Substitutions in a minibinder against a Marinicella dTTP/UTP pyrophosphatase

The target, a dTTP/UTP pyrophosphatase from Marinicella or possibly one domain of it, has this sequence: MLASASPRRKQLLEQLGWQVQVQAVDIDETPYPNEPADQYCHRMSIEKAEAAQVQVSIKWPILTADTTVVHHDRILGKPQSVDEAFAVLNQLSGSSHQVYTAVTVVYLGKVHSLMNRSDVKFAKINEAQIHAYIATGEPMDKAGSYGIQGYAAMWIEHISGSYSGIMGLPLFETSQLLNKLDIISPLDVLKTL

The starting design is a 63-residue minibinder with this sequence: SEEERERSREEIFRLAEELLKQLTPEQLKRFREELQRPLKEGVITYEEFREIVEKFYRELKAQ

In silico complex, binder last:
């Protein structure tokens, strides 16, 4: 059973046939002063894994992840207001940004991590469209003030990287980590059935 | 080494594929049940899978 704090990450793992138990963890997500976004992202996934190990049986693999949206070297967290969400979406309009997702797996005392970087290009978005999107409520609980699976998908002009990584869990990197831990994928088990 | 580990994994899957062609329906049911036992632990390792495959090869030889 995998431990993860995110329902979306649970869904992505279940898509690959994994049985997933969600264990919420609470950590201090404050970036250090001038902390590079990739280092912050990796540190968050590690600290979540450390917190989860206190709460979960060590017989089960623990998976944690962190997704960090970056534009012009600035971390774009979850918006704290409608005004912030508008400012962020206006900034991303007609521009490219990066999405980092770090994944950490802990199993039988072994810790492995990988990170995916994806580049996302937005089309120009007019102010009326931004206001309409914010009114749905969709941006308010998401890094970068948008979610790729929702209404913002109509503005994504180009992606270079991992679609699942942008959603919150890069499934290729996740599968590599589990393979390193000597764990057989559900698909590989099925081919023997 | 990494290459030896990958080759060993490819070998055990190849052996499992051949095993499945030889199992009786009863043996196949038990083989699948053995794979399902790790559901309580959430994962199956290559070591556990190898042990299951080797067990059933021994059963086949004993017939």
């Amino acid at each position: 059973m995998l431990a993860s704090a995110s329902p979306r990450r649970k869904q992505l793992l279940e898509q690959l046939g994994w049985q997933v138990q969600v264990q919420a963890v609470d950590i201090d997500e404050t970036p250090y002063p001038n902390e590079p976004a990739d280092q912050y992202c990796h540190r968050m996934s590690i600290e979540k894994a450390e917190a989860a190990q206190v709460q979960v049986s060590i017989k089960w693999p623990i998976l944690t992840a962190d997704t960090t949206v970056v534009h012009h070297d600035r971390i774009l967290g979850k918006p704290q207001s409608v005004d912030e969400a508008f400012a962020v979406l206006n900034q991303l309009s007609g521009s490219s940004h990066q999405v980092y997702t770090a994944v950490t797996v802990v199993y039988l005392g072994k810790v492995h991590s990988l990170m995916n970087r994806s580049d996302v290009k937005f089309a120009k978005i007019n102010e009326a469209q931004i206001h309409a999107y914010i009114a749905t409520g969709e941006p308010m609980d998401k890094a970068g003030s948008y979610g790729i699976q929702g209404y913002a998908a109509m503005w994504i002009e180009h992606i270079s990287g991992s679609y699942s990584g942008i959603m919150g869990l890069p499934l290729f990197e996740t599968s590599q980590l589990l393979n390193k831990l000597d764990i057989i994928s559900p698909l590989d088990v099925l081919k023997t059935l | 080494s990494e290459e030896e580990r990958e080759r060993s994994r490819e070998e055990i899957f190849r052996l499992a594929e051949e095993l499945l062609k030889q199992l009786t329906p009863e043996q196949l049911k038990r083989f699948r049940e053995e794979l399902q036992r790790p559901l309580k632990e959430g994962v199956i390792t290559y070591e556990e899978f190898r042990e299951i495959v080797e067990k059933f090869y021994r059963e086949l030889k004993a017939q």

The site lies mainly along the target's C-terminal stretch, from N179 to L193, with nearby W60, P61 and Y107. On the binder's first helix, R5 and R9 hydrogen-bond to N179, R9 pairs with D182, and F13 and L20 lie against T192. R32 and L35 of the second helix meet L193. The following loop and the start of the third helix run alongside D182 to I184, making two backbone hydrogen bonds.

All structures here are computed, and the effect of each substitution is inferred from prediction rather than measured. Each trial is compared with the baseline, the best design up to that point. Residues numbered above 63 belong to the target, and lower numbers belong to the binder unless stated otherwise.

Trial 1 combines A16I, E41P, E47Q and F49I. The original A16, E41 and E47 only graze T192, target W60 and D182, respectively, while F49 packs against I184 and T192. Predicted affinity is lower. I16 and P41 settle against their neighbours and the Q47 backbone bonds to D182, but I49 and L20 lose T192, and F13 loses D188. These losses may outweigh the gains, though no single substitution can be blamed.

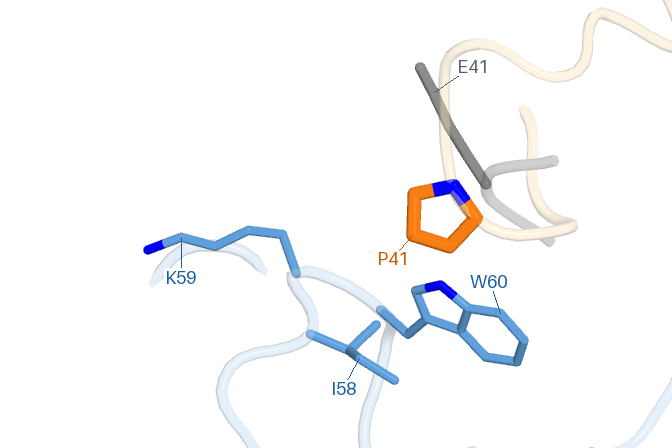
E41P beside target I58, K59 and W60, with the old side chain gray, the new one orange and target residues blue. The close-ups each come from a single predicted structure, whose polar contacts are dashed; some don't hold up in repeat predictions, and the text doesn't count them.

Trial 2 makes Y46H at the start of the third helix, where tyrosine lies against D182, I183 and I184 and shares a backbone hydrogen bond with D182. Computed binding goes down. Histidine keeps that bond but no longer reaches I183, and R5 and R9 lose their bonds to the N179 backbone. The smaller ring may support this region less well in the present sequence.

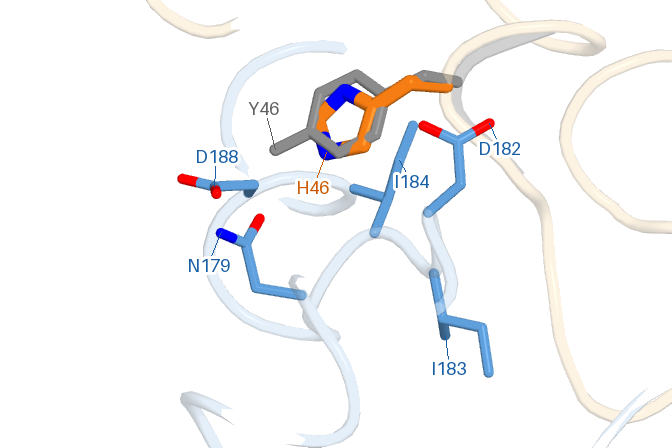
Y46H with target D182, I183 and I184.

Trial 3 introduces E41Q at the end of the second helix, where glutamate skims target W60. The variant is a poorer predicted binder. Glutamine only brushes target K59 and W60. Losing a negative charge near that lysine could matter, but the contacts show no clear cause.

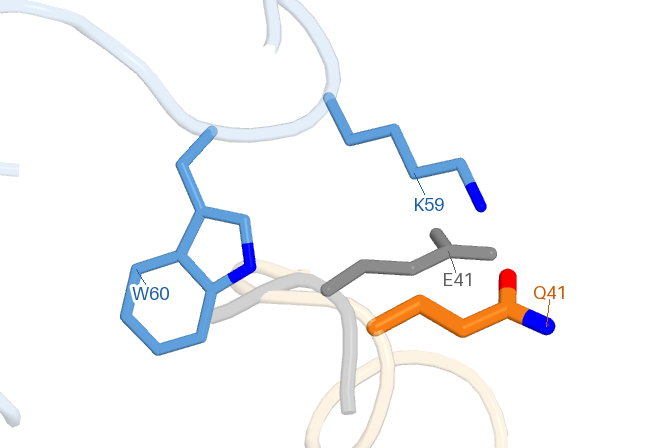
E41Q near target K59 and W60.

Trial 4 replaces the same glutamate, with its light touch on target W60, through E41I. The substitution is computed to be unfavorable. A backbone hydrogen bond to the tryptophan appears, but the hydrophobic side chain finds no packing partner. Loss of the charge is again a possible cause.

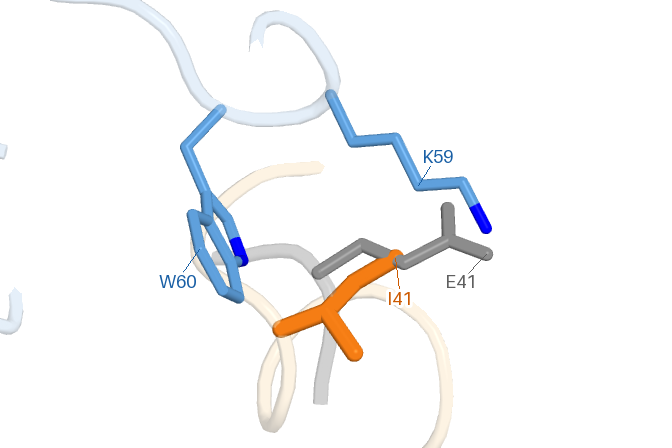
E41I near target K59 and W60.

Trial 5 makes I44L in the loop, where isoleucine packs against I184 and bonds to it backbone to backbone. Predicted affinity is higher, and this design becomes the baseline. Leucine retains both interactions, and E47 comes close to the like-charged D182. The contacts do not explain the gain, although leucine, which branches farther from the backbone, may fit more comfortably.

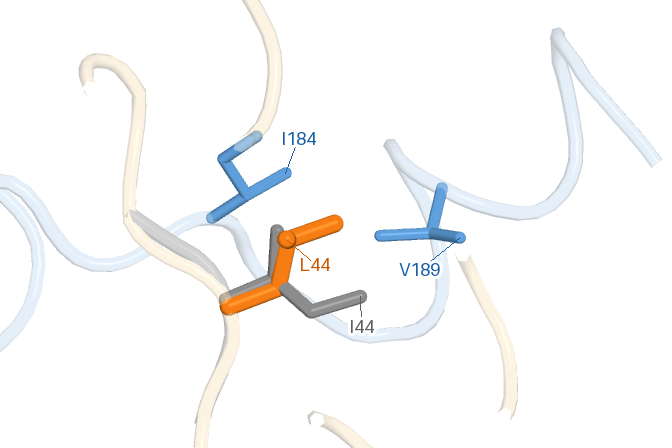
I44L with target I184 and V189.

Trial 6 applies E41Q to this baseline, in which the E41 backbone bonds to target W60. The variant is expected to be a weaker binder. The bond survives, so, as in the earlier substitutions here, the charge may contribute something that direct contacts do not reveal.

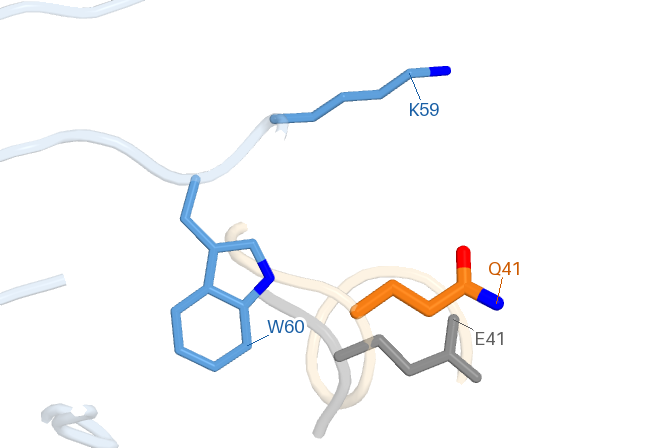
E41Q alongside target K59 and W60.

Trial 7 introduces A16R on the first helix, where alanine scarcely reaches T192. Computed binding goes up, and R16 is carried forward. Arginine packs against T192 and hydrogen-bonds to it, E17 forms a salt bridge with K191, and L20 also meets that lysine. The hydrogen bond from R32 moves from the L193 backbone to that of T192, while F13 loses K191 and F49 loses T192. A long side chain with a polar tip probably suits this partly polar surface by spanning a gap that alanine leaves open.

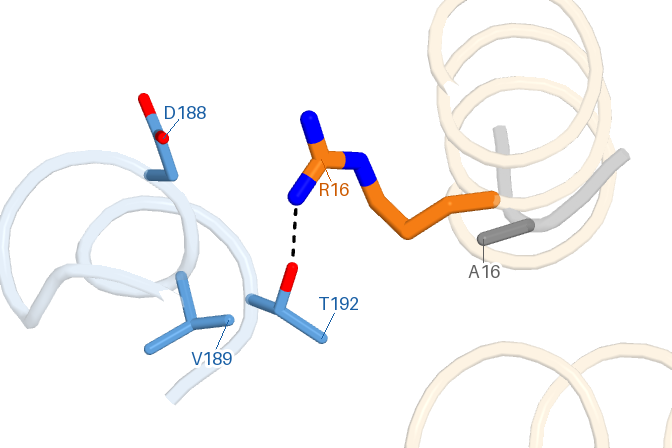
A16R with target D188, V189 and T192.

Trial 8 makes E34D at a second-helix position with no persistent target contact. Predicted affinity is essentially unchanged, and the baseline stands. Aspartate keeps the charge and likewise stays clear of the target.

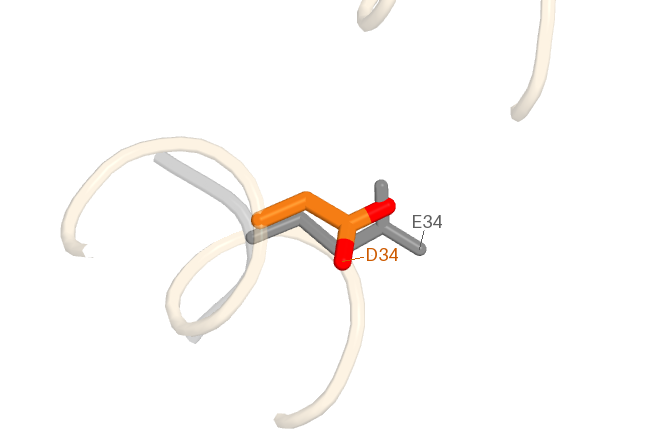
E34D, with no target residue close enough to draw.

Trial 9 introduces R32T, replacing an arginine that bonds to the T192 backbone and lies against L193. Computed binding goes down sharply. Threonine still touches L193, but the hydrogen bond disappears, as do the contacts of E17 and L20 with K191 and of L35 with L193. L39 gains a contact with V189. The reach of arginine probably helps hold the target's tail between the two helices.

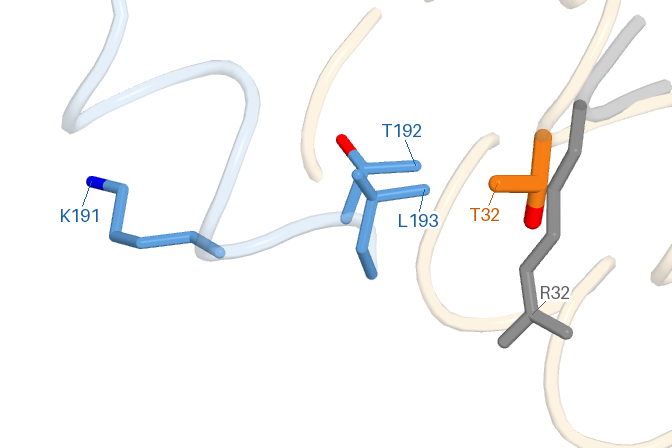
R32T with target K191, T192 and L193.

Trial 10 combines F13M, R32E, V43I and F49W. In the baseline, F13 rests on I184 and D188, R32 holds T192 and L193, V43 sits against target P61, Y107 and I183, and F49 covers I184 and V189. The variant is a much poorer predicted binder. No reliable bound arrangement emerges, so new contacts cannot be assigned. Charge reversal at position 32 and crowding by tryptophan are plausible but unseparated causes.

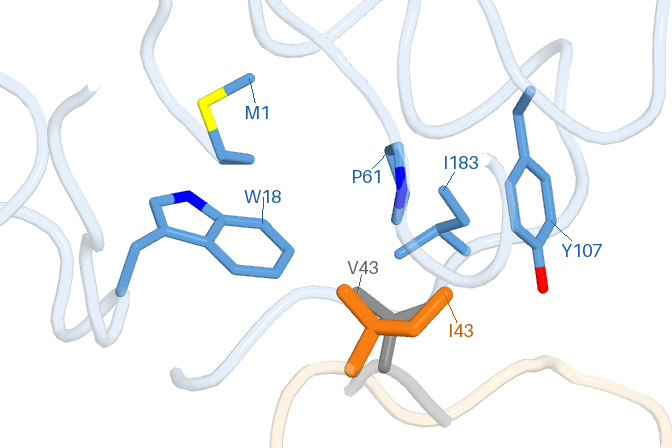
V43I with target W18, P61, Y107 and I183.

Trial 11 makes T45I in the loop, where threonine lies against D182. Computed binding stays about level, and the substitution is not kept. Isoleucine packs on Y107 instead, R5 pairs with D182, and G42 makes a backbone bond with target M1. The loss of other contacts, including F13 with I184 and L39 with L193, may offset these additions.

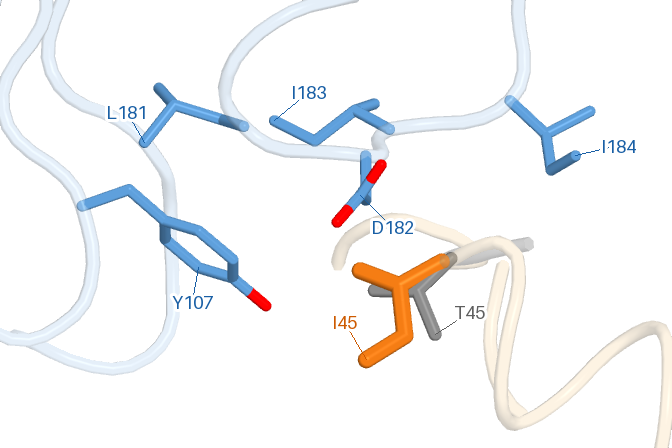
T45I with target Y107 and D182.

Trial 12 introduces F13I, changing the first-helix ring that rests on I184 and D188. Predicted affinity is much lower. Isoleucine misses I184 and only grazes D188, and packing by R16, L20 and L39 against the target's tail is also lost. Hydrophobicity alone seems insufficient here, probably because the position needs the length and breadth of the ring.

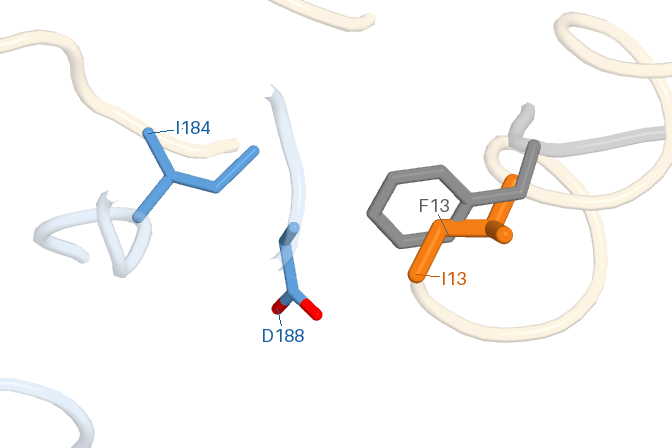
F13I with target I184 and D188.

Trial 13 makes K40P late in the second helix, where lysine has no lasting contact with the target. The substitution is computed to be strongly unfavorable. Proline touches target W60, but E17 and L20 lose K191, and L35 trades L193 for V189. Proline lacks the amide hydrogen used in helical bonding and may distort the helix, displacing residues that do meet the target.

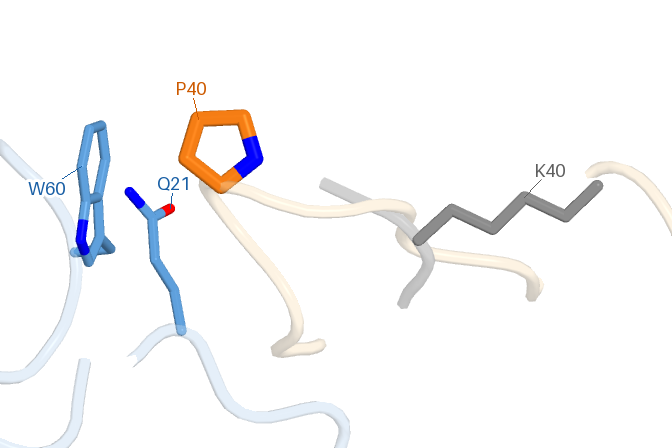
K40P near target Q21 and W60, with the old binder laid onto the new pose.

Trial 14 introduces E47S on the third helix. The E47 backbone bonds to D182, while its side chain places one negative charge near another. Predicted affinity hardly moves, and E47 stays. Serine removes the charge and adds a hydrogen bond to D182, while R32 loses its packing on L193. Either these effects cancel or the repulsion costs little.

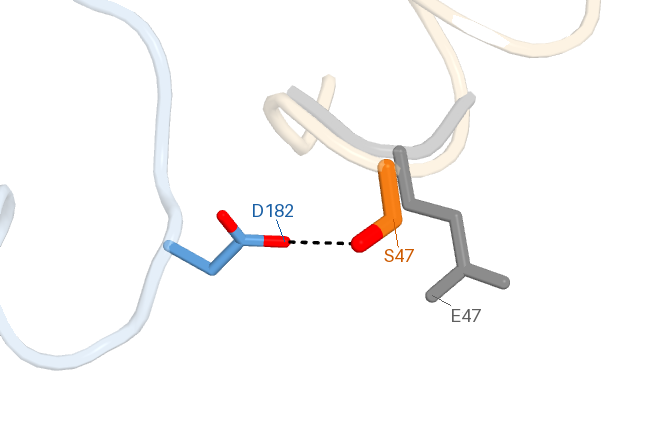
E47S with target D182.

Trial 15 combines I12V, E17D, L35V and Y46H. I12 has no stable target contact, E17 pairs with K191, and L35 packs against T192 and L193. Y46 lies along D182 to I184, bonding to the D182 backbone and now also to D188. The variant is expected to be a stronger binder and becomes the baseline. V12 remains out of contact, D17 and V35 preserve their predecessors' interactions, and H46 gives up I183 and D188. Q36 gains packing on L193, while R32 loses it and R16 no longer packs on T192. The shorter side chains may let the helices settle differently, but none can be credited alone. Since Y46H was unfavorable by itself in trial 2, it either depends on context or is outweighed here.

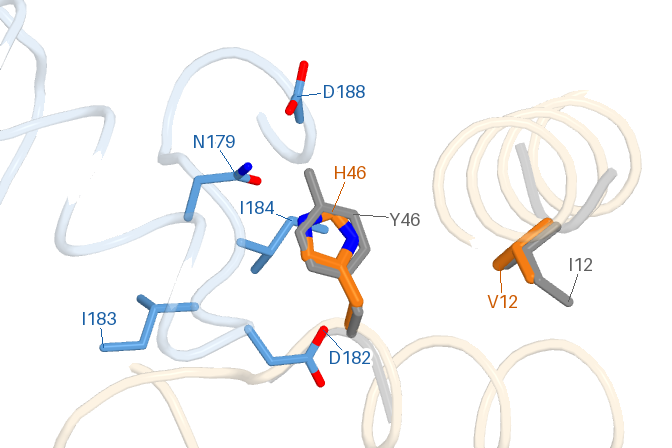
Y46H and I12V, with target N179, D182, I184 and D188.

Trial 16 combines R32Y, T45H, E47N and F49G. Beforehand, R32 bonds to the T192 backbone, T45 and E47 adjoin D182, and F49 packs against I184 and V189. Computed binding goes down steeply, and no dependable pose is found. Removing both the arginine and the phenylalanine ring could undo two supports at once, though their separate effects are unknown.

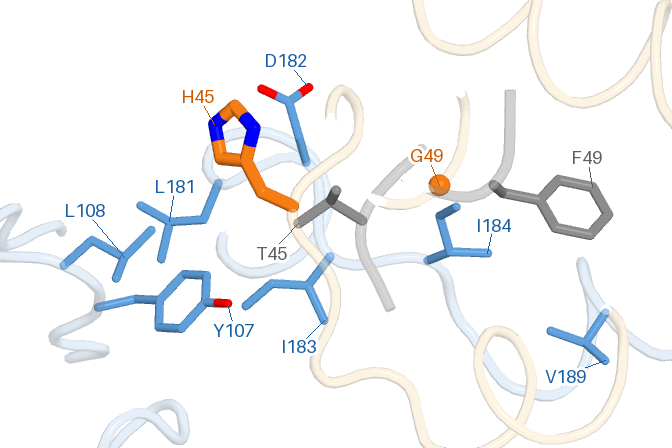
T45H and F49G with target Y107, D182, I184 and V189.

Trial 17 makes E6A early in the first helix, where glutamate has no regular partner on the target. The change is computed to be roughly neutral and is not retained. Alanine makes no steady contact either, suggesting a tolerant position.

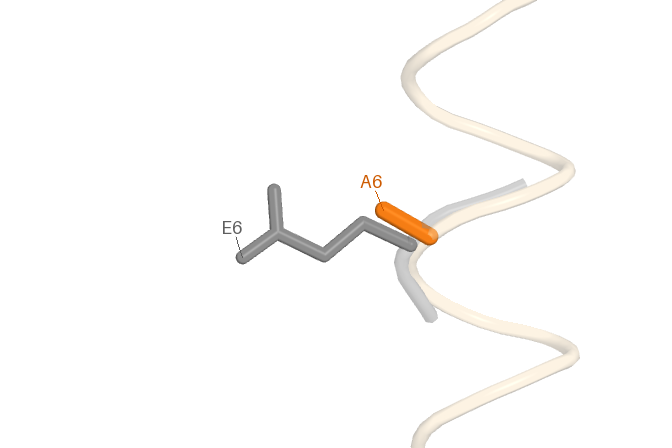
E6A, with no target residue within drawing range.

Trial 18 introduces V35A, shortening a side chain that packs against T192 and L193. The variant is expected to be a far weaker binder. Alanine only skims T192, L39 loses L193, and F49 loses V189, although R9, D17 and R32 add contacts. Leucine and valine both reach the two terminal residues, whereas a lone methyl group probably leaves a cavity.

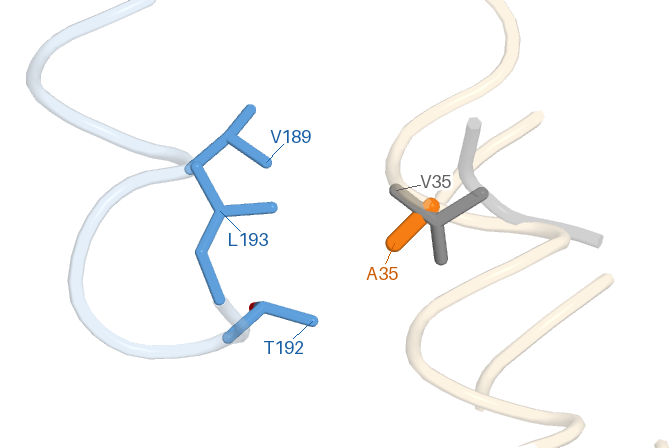
V35A with target V189, T192 and L193.

The best design overall comes from trial 15 and carries I12V, A16R, E17D, L35V, I44L and Y46H. Its interface is confidently modelled, and its predicted affinity is much higher than that of the starting design. Its sequence is: SEEERERSREEVFRLRDELLKQLTPEQLKRFREEVQRPLKEGVLTHEEFREIVEKFYRELKAQ

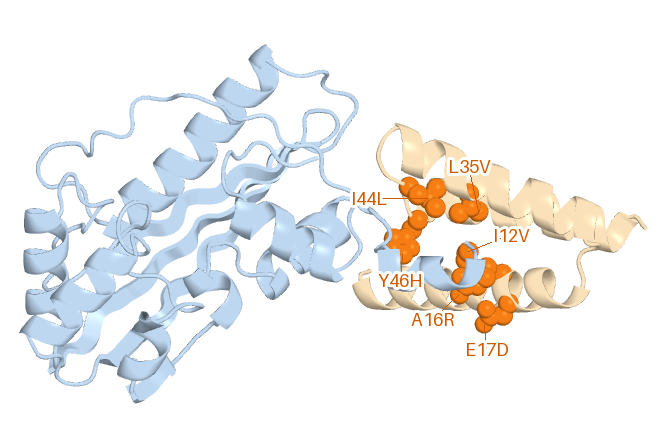
The final complex, with the target pale blue, the binder pale orange and side chains that differ from the start as orange spheres.

The predictions favor a binder that grips the target's C-terminal stretch with hydrophobic side chains and surrounding polar contacts. Phenylalanine at 13 and leucine at 44 cover I184, together with F49, which was changed only in combinations. Position 35 needs at least the bulk of valine against T192 and L193. Arginines at 16 and 32 reach T192 with hydrogen bonds, and an acidic residue at 17 pairs with K191. R9 engages N179 and D182, V43 meets target P61, Y107 and I183, and the backbones of 44 and 46 bond to I184 and D182, although the need for these contacts was not tested separately.

Positions 6, 34, 45 and 47 tolerate the single substitutions tried, without a predicted gain. The predictions argue against shortening F13 or R32, reducing position 35 to alanine, placing proline at 40, and replacing E41 with an uncharged residue.